A nanobody against a Burkholderiales DUF1801 protein

Our starting design is a nanobody that lies against a mostly helical face of its target, a DUF1801 domain-containing protein from Burkholderiales. The structures and binding effects, however plausible, are computed and not measured.

The target sequence: MPATYAAIKRAVIDVVDDFASKDDVVDNYKPSGGKLYDAKTKLITLYINDPVLAMMPIRFNKALRKVAGSGWKNVGSLDLMKKKTIGDLIKLACSAAKVTVSAGEPT

The starting nanobody: QVQLQESGGGLVQAGGSLRLSCTASGRTFGLYAYGWFRQAPGKEREFVATVAWDDDYTDYADSVKGRFTISRDNAKNTVYLQMNSLKPEDTAVYYCAALRLLPDSTRKVELYWGQGTQVTVSS

Predicted structure:
Amino acid sequence: MPATYAAIKRAVIDVVDDFASKDDVVDNYKPSGGKLYDAKTKLITLYINDPVLAMMPIRFNKALRKVAGSGWKNVGSLDLMKKKTIGDLIKLACSAAKVTVSAGEPT
Amino acid sequence: QVQLQESGGGLVQAGGSLRLSCTASGRTFGLYAYGWFRQAPGKEREFVATVAWDDDYTDYADSVKGRFTISRDNAKNTVYLQMNSLKPEDTAVYYCAALRLLPDSTRKVELYWGQGTQVTVSS
């Protein structure tokens, strides 16, 4: 069965959560405080900046290949860098998995 | 918990080569992924190259592909950036970065930087 937007979104959010930092004891990070991750969530608020994104590809590709199957095209450091939101990552992953995003599916 | 020291920078003429080293102190070298970044005056810091945790995955910025090679020597706790066919546009301070995942804590990522080494490529 082809991959779905929902499966791609879940896998992206799981990878983001693996890389997201919170520091309850340092003023330079604000805890998520029960907030759910969504497409509008800015990666910098999770301390996921360009250096972190540049080092993410092997974990990103591994997680997304599990849900996208043999049609997945690996993304590289430059594909991930400069992304600003979780939605940007979902859009990239959908493109790499050849999954069409419908009008009601946020990215 | 890692300290990074870059070395190997200097002045070189266009077309020349340099090899940068990043030596990590401490016994946790293998727990980190490593990268090289650079920052020219008045510009944002930009990605140059990365090598993943304890495997051989590497990636490069388009501007350096085919000219630069990142590698790691786990026995020496050292990451290298071999820079060939240098151009004046490669002039920058080069920084080594180390990243570790801590998935069982509220701080899930450790990111450390070296102090930088200057590379100047004369035309």
């Amino acid at each position: 069965m082809p991959a779905t937007y929902a499966a791609i979104k879940r896998a992206v959010i799981d990878v983001v959560d693996d890389f997201a930092s919170k520091d309850d004891v340092v003023d330079n990070y604000k805890p998520s405080g029960g907030k759910l991750y969504d497409a509008k969530t800015k990666l910098i608020t999770l301390y996921i900046n360009d250096p972190v994104l540049a080092m993410m590809p092997i974990r990103f590709n591994k997680a997304l290949r599990k849900v996208a199957g043999s049609g997945w095209k690996n993304v590289g450091s430059l594909d991930l860098m400069k992304k600003k939101t979780i939605g940007d990552l979902i859009k990239l992953a959908c493109s790499a998995a050849k999954v069409t995003v419908s009008a009601g599916e946020p990215t | 918990q890692v300290q990074l020291q870059e070395s190997g920078g200097g002045l070189v003429q266009a077309g020349g080569s340099l090899r940068l080293s990043c030596t990590a102190s401490g016994r946790t070298f293998g727990l980190y992924a490593y990268g090289w970044f650079r920052q020219a005056p008045g510009k944002e810091r930009e990605f140059v190259a990365t090598v993943a945790w304890d495997d051989d995955y590497t990636d490069y910025a388009d501007s350096v592909k085919g000219r630069f090679t990142i590698s790691r020597d786990n026995a020496k706790n050292t990451v290298y950036l071999q820079m060939n066919s240098l151009k004046p546009e490669d002039t920058a301070v080069y920084y080594c970065a180390a990243l570790r995942l801590l998935p069982d804590s509220t701080r899930k990522v450790e990111l450390y930087w070296g102090q930088g080494t200057q590379v100047t490529v004369s035309s």

Numbering runs sequentially along each chain, with no antibody scheme. The binder's framework residues Phe37, Phe47 and Trp113 cover a patch around target Pro51, Ala54 and Met55. CDR2 meets target Pro57, Ile58 and Ser77, while CDR3 reaches target Phe19.

We begin with Asp54Lys/Leu101Phe. Binder Asp54 has no lasting contact, and Leu101 rests on target Phe19. Provided these changes are present, the binder's predicted hold will loosen, so we keep the starting design. Lys54 finds no partner, and Phe101 trades target Phe19 for Arg59, possibly giving up useful hydrophobic contact.

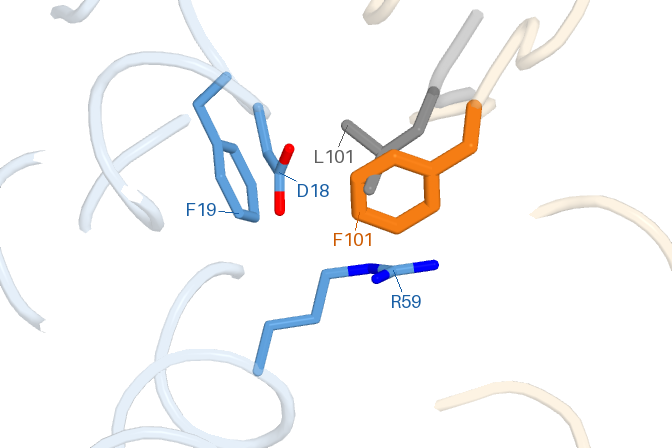
Leu101Phe, with the old side chain gray, the new one orange, and target Asp18, Phe19 and Arg59 blue. Dashes in these pictures mark polar contacts in a single prediction; the text counts only contacts that most of the models share.

In Tyr57Trp/Pro103Arg, the old tyrosine touches target Pro57 and the proline has no steady partner. The modelled interaction benefits, making this the best design so far. Trp57 spans target Pro57 and Ile58, while Arg103 stays unengaged. The larger ring probably covers these nonpolar residues better, though neither change is isolated.

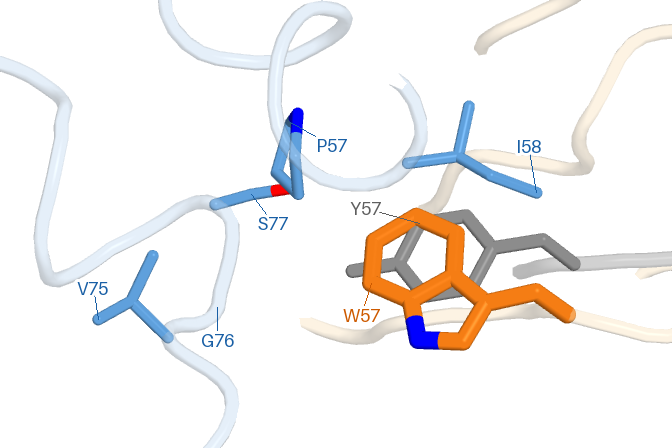
Tyr57Trp beside target Pro57 and Ile58.

Ala33Lys/Ala52Val replaces alanines that graze target Met55 and contact Ile58, respectively. Relative to the best design so far, it makes the predicted interaction much weaker. The new residues meet the same partners, but binder Trp53 loses target Phe19 and Ile58, suggesting that added bulk displaces a neighbor.

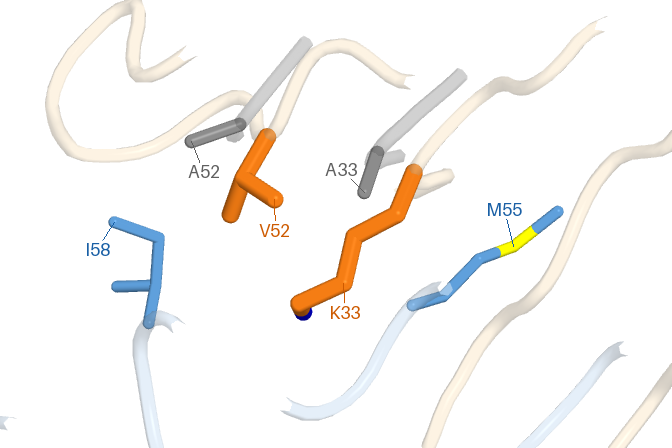
Ala33Lys and Ala52Val with target Met55 and Ile58.

Now take Trp57Tyr/Leu101Phe/Arg107Ser. The tryptophan covers target Pro57 and Ile58, the leucine touches Phe19 and Arg59, and the arginine forms a salt bridge with Asp17 near the like-charged Lys22. With these changes, the hold is expected to loosen. Tyr57 keeps both partners, but Phe101 loses target Phe19 and Ser107 makes no steady contact, so the losses may simply go uncompensated.

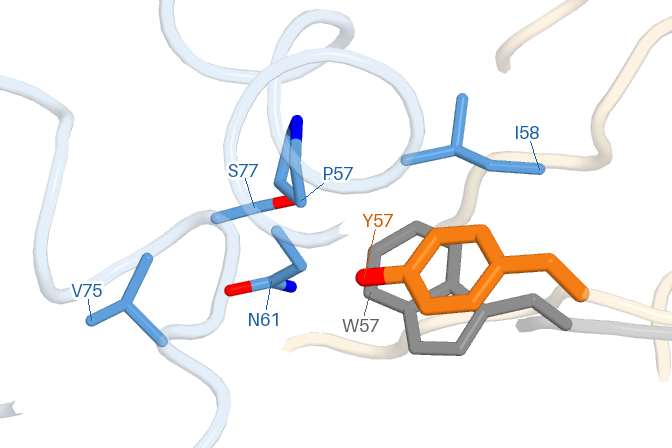
Trp57Tyr near target Pro57, Ile58 and Ser77.

Leu101Phe/Arg107Leu starts from those same leucine and arginine contacts. The predicted interaction benefits, and we carry both changes forward. Phe101 touches target Phe19 and Arg59, and Leu107 skims Asp17, Asp18 and Ala20. Binder Tyr32 gains target Phe19 and hydrogen bonds to the backbone of Met55 and Met56, which may outweigh the lost salt bridge.

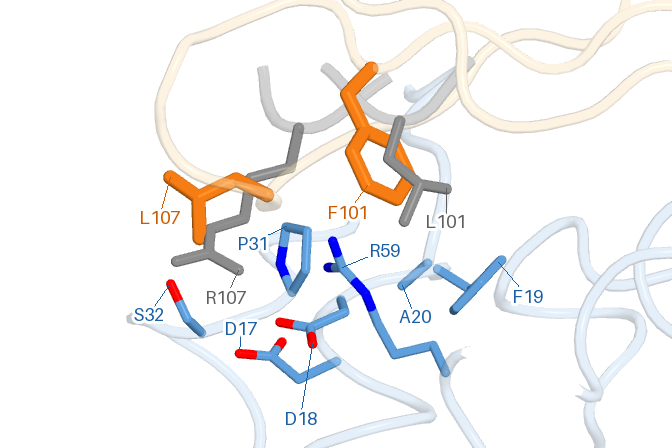
Leu101Phe and Arg107Leu with target Asp17, Phe19 and Arg59.

Tyr32Ile/Trp57Tyr replaces that hydrogen-bonding tyrosine and the tryptophan over target Pro57 and Ile58. The computed interaction is neither clearly stronger nor weaker, so we adopt neither change. Ile32 only brushes the target, but Tyr57 hydrogen-bonds to target Ser77 and binder Leu111 reaches target Val52, perhaps compensating.

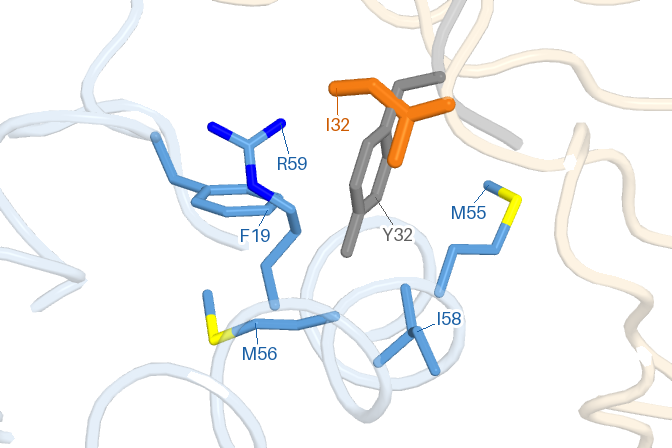
Tyr32Ile among target Phe19, Met55, Met56 and Arg59.

Trp57Tyr/Asp59Glu changes the same tryptophan and an aspartate bonded to the backbone of target Ser77. Provided both changes are present, the modelled hold will loosen sharply. Glu59 keeps the bond, but Tyr57 loses target Ile58, and binder Tyr32 loses the contacts it had gained. Since tyrosine at 57 was just tolerated, the longer acid is the likelier cause.

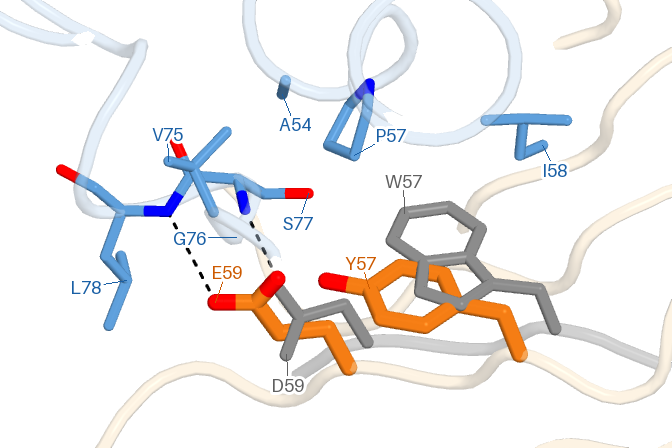
Trp57Tyr and Asp59Glu with target Pro57, Gly76 and Ser77.

In Thr50Arg/Asp59Thr/Leu111Lys, the old threonine grazes target Ala54, Met55 and Ser77, the aspartate bonds to Ser77, and the leucine touches Pro51. The predicted interaction suffers badly. No reliable arrangement emerges, so contacts cannot explain this, though positive charges may suit such a nonpolar patch poorly.

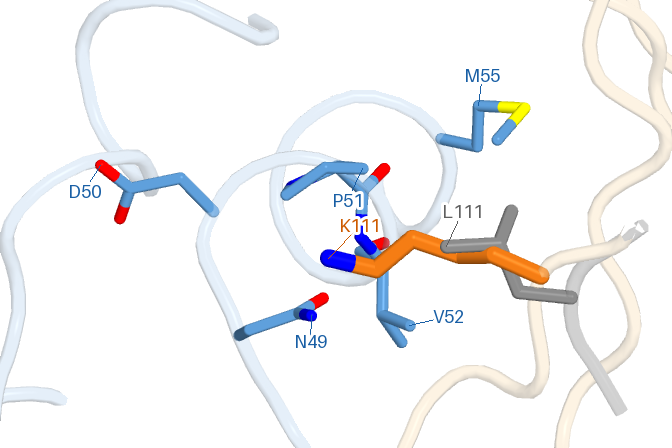
Leu111Lys, laid onto the earlier design's pose, near target Pro51, Val52 and Met55.

Trp57Val/Lys108Leu removes the ring over target Pro57 and Ile58, and a lysine close to target Lys22. Relative to the best design so far, predicted binding is much weaker. Leu108 meets target Ser21 and Lys22 without charge repulsion, but Val57 no longer reaches Pro57. Valine may be too small for this surface.

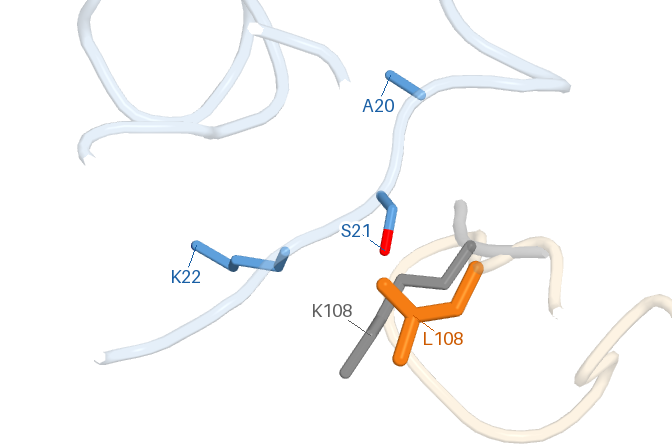
Lys108Leu beside target Ser21 and Lys22.

Gly35Asp/Leu107Arg alters light contacts, the glycine's with target Met55 and the leucine's around Asp17. With this pair, the hold is expected to loosen greatly. Arg107 regains its salt bridge to target Asp17, while Asp35 grazes Pro51 and Ala54. Earlier designs tolerated the arginine, so an acid in nonpolar surroundings is the likelier problem.

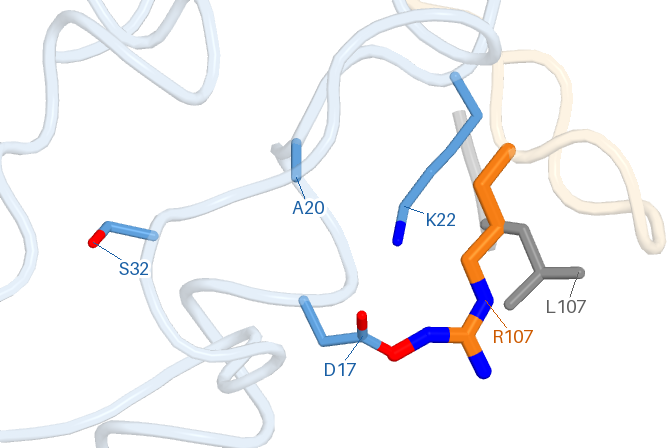
Leu107Arg near target Asp17 and Lys22.

Consider Tyr34Trp/Gly35Lys/Asp59Glu. The tyrosine and glycine lightly touch target Met55, and the aspartate bonds to Ser77. The computed interaction suffers heavily, and the binder cannot be placed with confidence. Crowding is plausible, since every replacement is larger, but we have no contacts to confirm it.

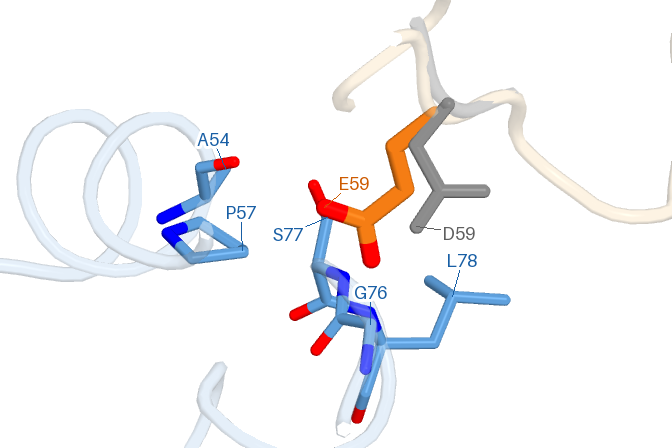
Asp59Glu, laid onto the earlier design's pose, near target Gly76 and Ser77.

Phe101Met/Lys108Gln replaces the ring on target Phe19 and Arg59, and the lysine beside target Lys22. It makes the predicted interaction weaker. Met101 keeps both partners and Gln108 makes only glancing contact, but the binder shifts and its Tyr32 loses backbone bonds. Flexible methionine may brace this region less well.

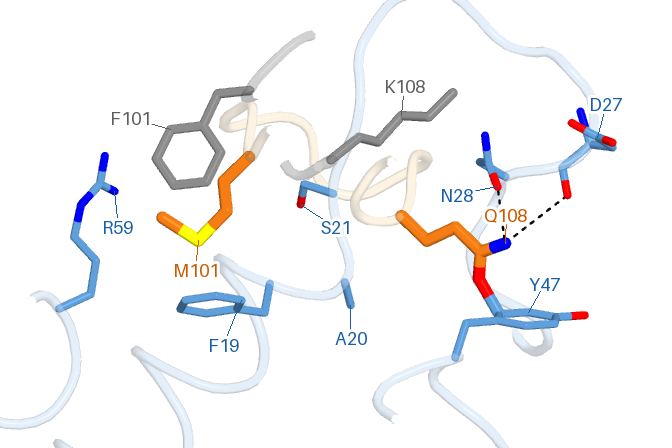
Phe101Met and Lys108Gln with target Phe19, Ser21, Tyr47 and Arg59.

Thr50Ile/Trp57Tyr revisits the threonine near target Met55 and the tryptophan on Pro57 and Ile58. Provided both changes are present, the modelled hold will loosen greatly. Yet Ile50 settles against target Met55, and Tyr57 keeps its partners while bonding to Ser77. Binder Tyr32 again loses contacts, hinting that the bulkier isoleucine disturbs the fit.

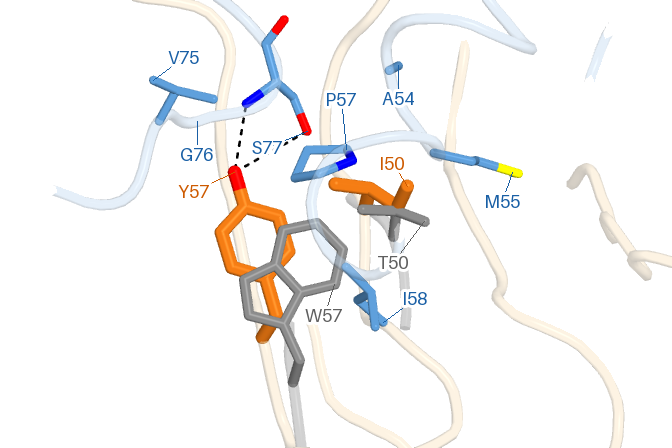
Thr50Ile and Trp57Tyr with target Met55, Pro57, Ile58 and Ser77.

In Asp59Tyr/Leu107Tyr, the old residues bond to target Ser77 and skim the stretch around Asp18, respectively. The predicted interaction suffers severely. Tyr59 meets target Pro57, Gly76 and Asn61 instead, and Tyr107 hardly engages. Together with the glutamate variants, this suggests that the Ser77 site prefers a short acid.

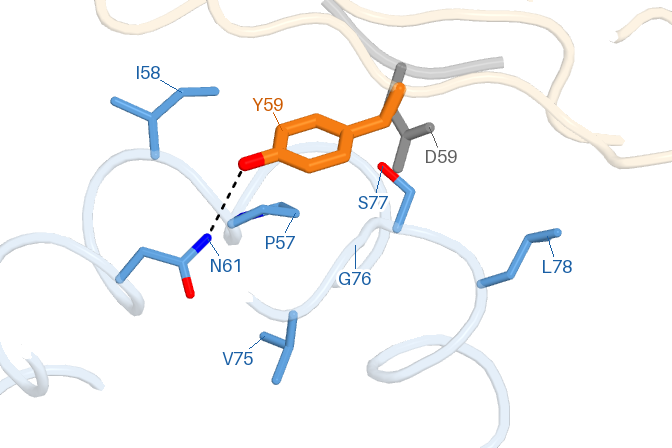
Asp59Tyr among target Pro57, Asn61, Gly76 and Ser77.

Next is Tyr32Ile/Leu107Arg/Glu110Lys. The tyrosine bonds to the target backbone at Met55, Met56 and Arg59, the leucine grazes Asp17 and Asp18, and the glutamate has no steady partner. Relative to the best design so far, the predicted interaction is stronger, and we keep all three changes. Ile32 touches target Arg59, Arg107 forms a salt bridge with Asp18, and Lys110 meets Asp23. Binder Val109 also gains a backbone-to-backbone hydrogen bond with target Asp18. A more positive CDR3 probably suits this acidic stretch, though no single change can take the credit.

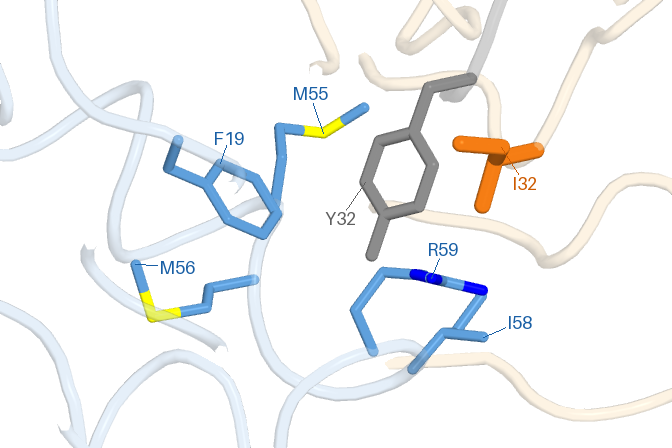
Tyr32Ile with target Phe19, Met55 and Arg59.

Phe101Lys/Arg107Lys/Leu111Ile replaces the ring on target Arg59, the arginine paired with Asp18, and the leucine over Pro51, Val52 and Met55. With these changes, the hold is expected to loosen. Lys101 takes over the salt bridge and Lys107 only brushes target Ser21. Ile111 misses target Val52, and binder Val109 loses its backbone bond, so the relocated charge apparently cannot repay the poorer fit.

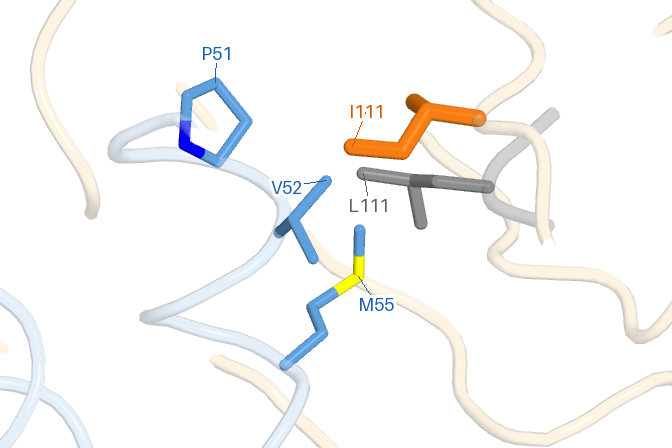
Leu111Ile beside target Pro51, Val52 and Met55.

In Leu99Phe/Arg103Lys/Leu111Asp, the old leucines together cover target Phe19, Pro51, Val52 and Met55, while the arginine is unengaged. The modelled interaction suffers greatly. The binder shifts, Phe99 trades target Phe19 for Pro51, and neither Lys103 nor Asp111 holds a contact. Lost hydrophobic cover is a likely cause.

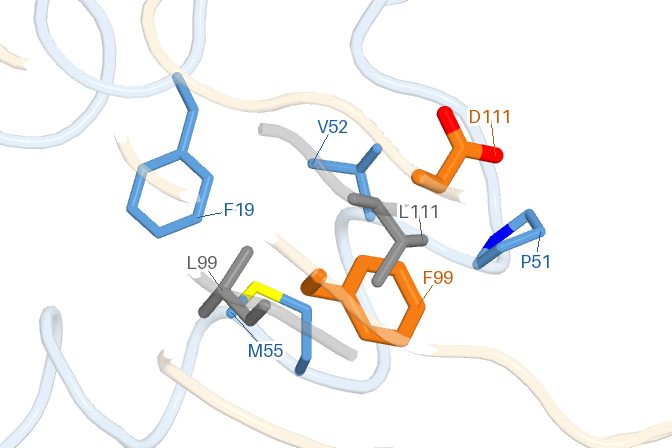
Leu99Phe and Leu111Asp with target Phe19, Pro51, Val52 and Met55.

The best design overall therefore carries Tyr32Ile/Tyr57Trp/Leu101Phe/Pro103Arg/Glu110Lys, with position 107 back at arginine. It has a confidently modelled interface and is predicted to bind far better than the start.

Its sequence: QVQLQESGGGLVQAGGSLRLSCTASGRTFGLIAYGWFRQAPGKEREFVATVAWDDDWTDYADSVKGRFTISRDNAKNTVYLQMNSLKPEDTAVYYCAALRFLRDSTRKVKLYWGQGTQVTVSS

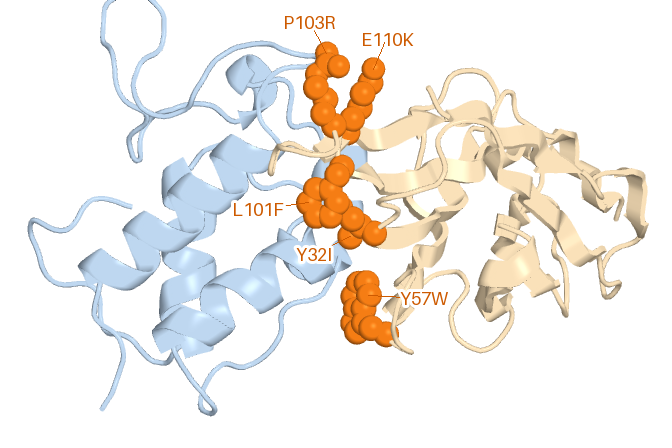
The final complex, with the target pale blue, the binder pale orange, and side chains that differ from the start as orange spheres.

So what does this target want? The predictions favor hydrophobic cover over target Phe19 and the Pro51 to Met55 patch, supplied by binder Phe37, Phe47, Leu99, Val109, Leu111 and Trp113. They favor an aromatic ring at binder position 57 over target Pro57 and Ile58, and aspartate at 59 against the backbone of target Ser77. In CDR3, they favor positive side chains at 107, 108 and 110, facing target Asp18, Asp17 and Asp23, while the value of binder Phe101 seems to depend on the changes around it.

They disfavor extra bulk or charge at binder positions 33, 35, 50 and 52, a small residue at 57, replacement of Asp59, and charge at 111. Because every variant combines changes, each of these preferences remains an inference.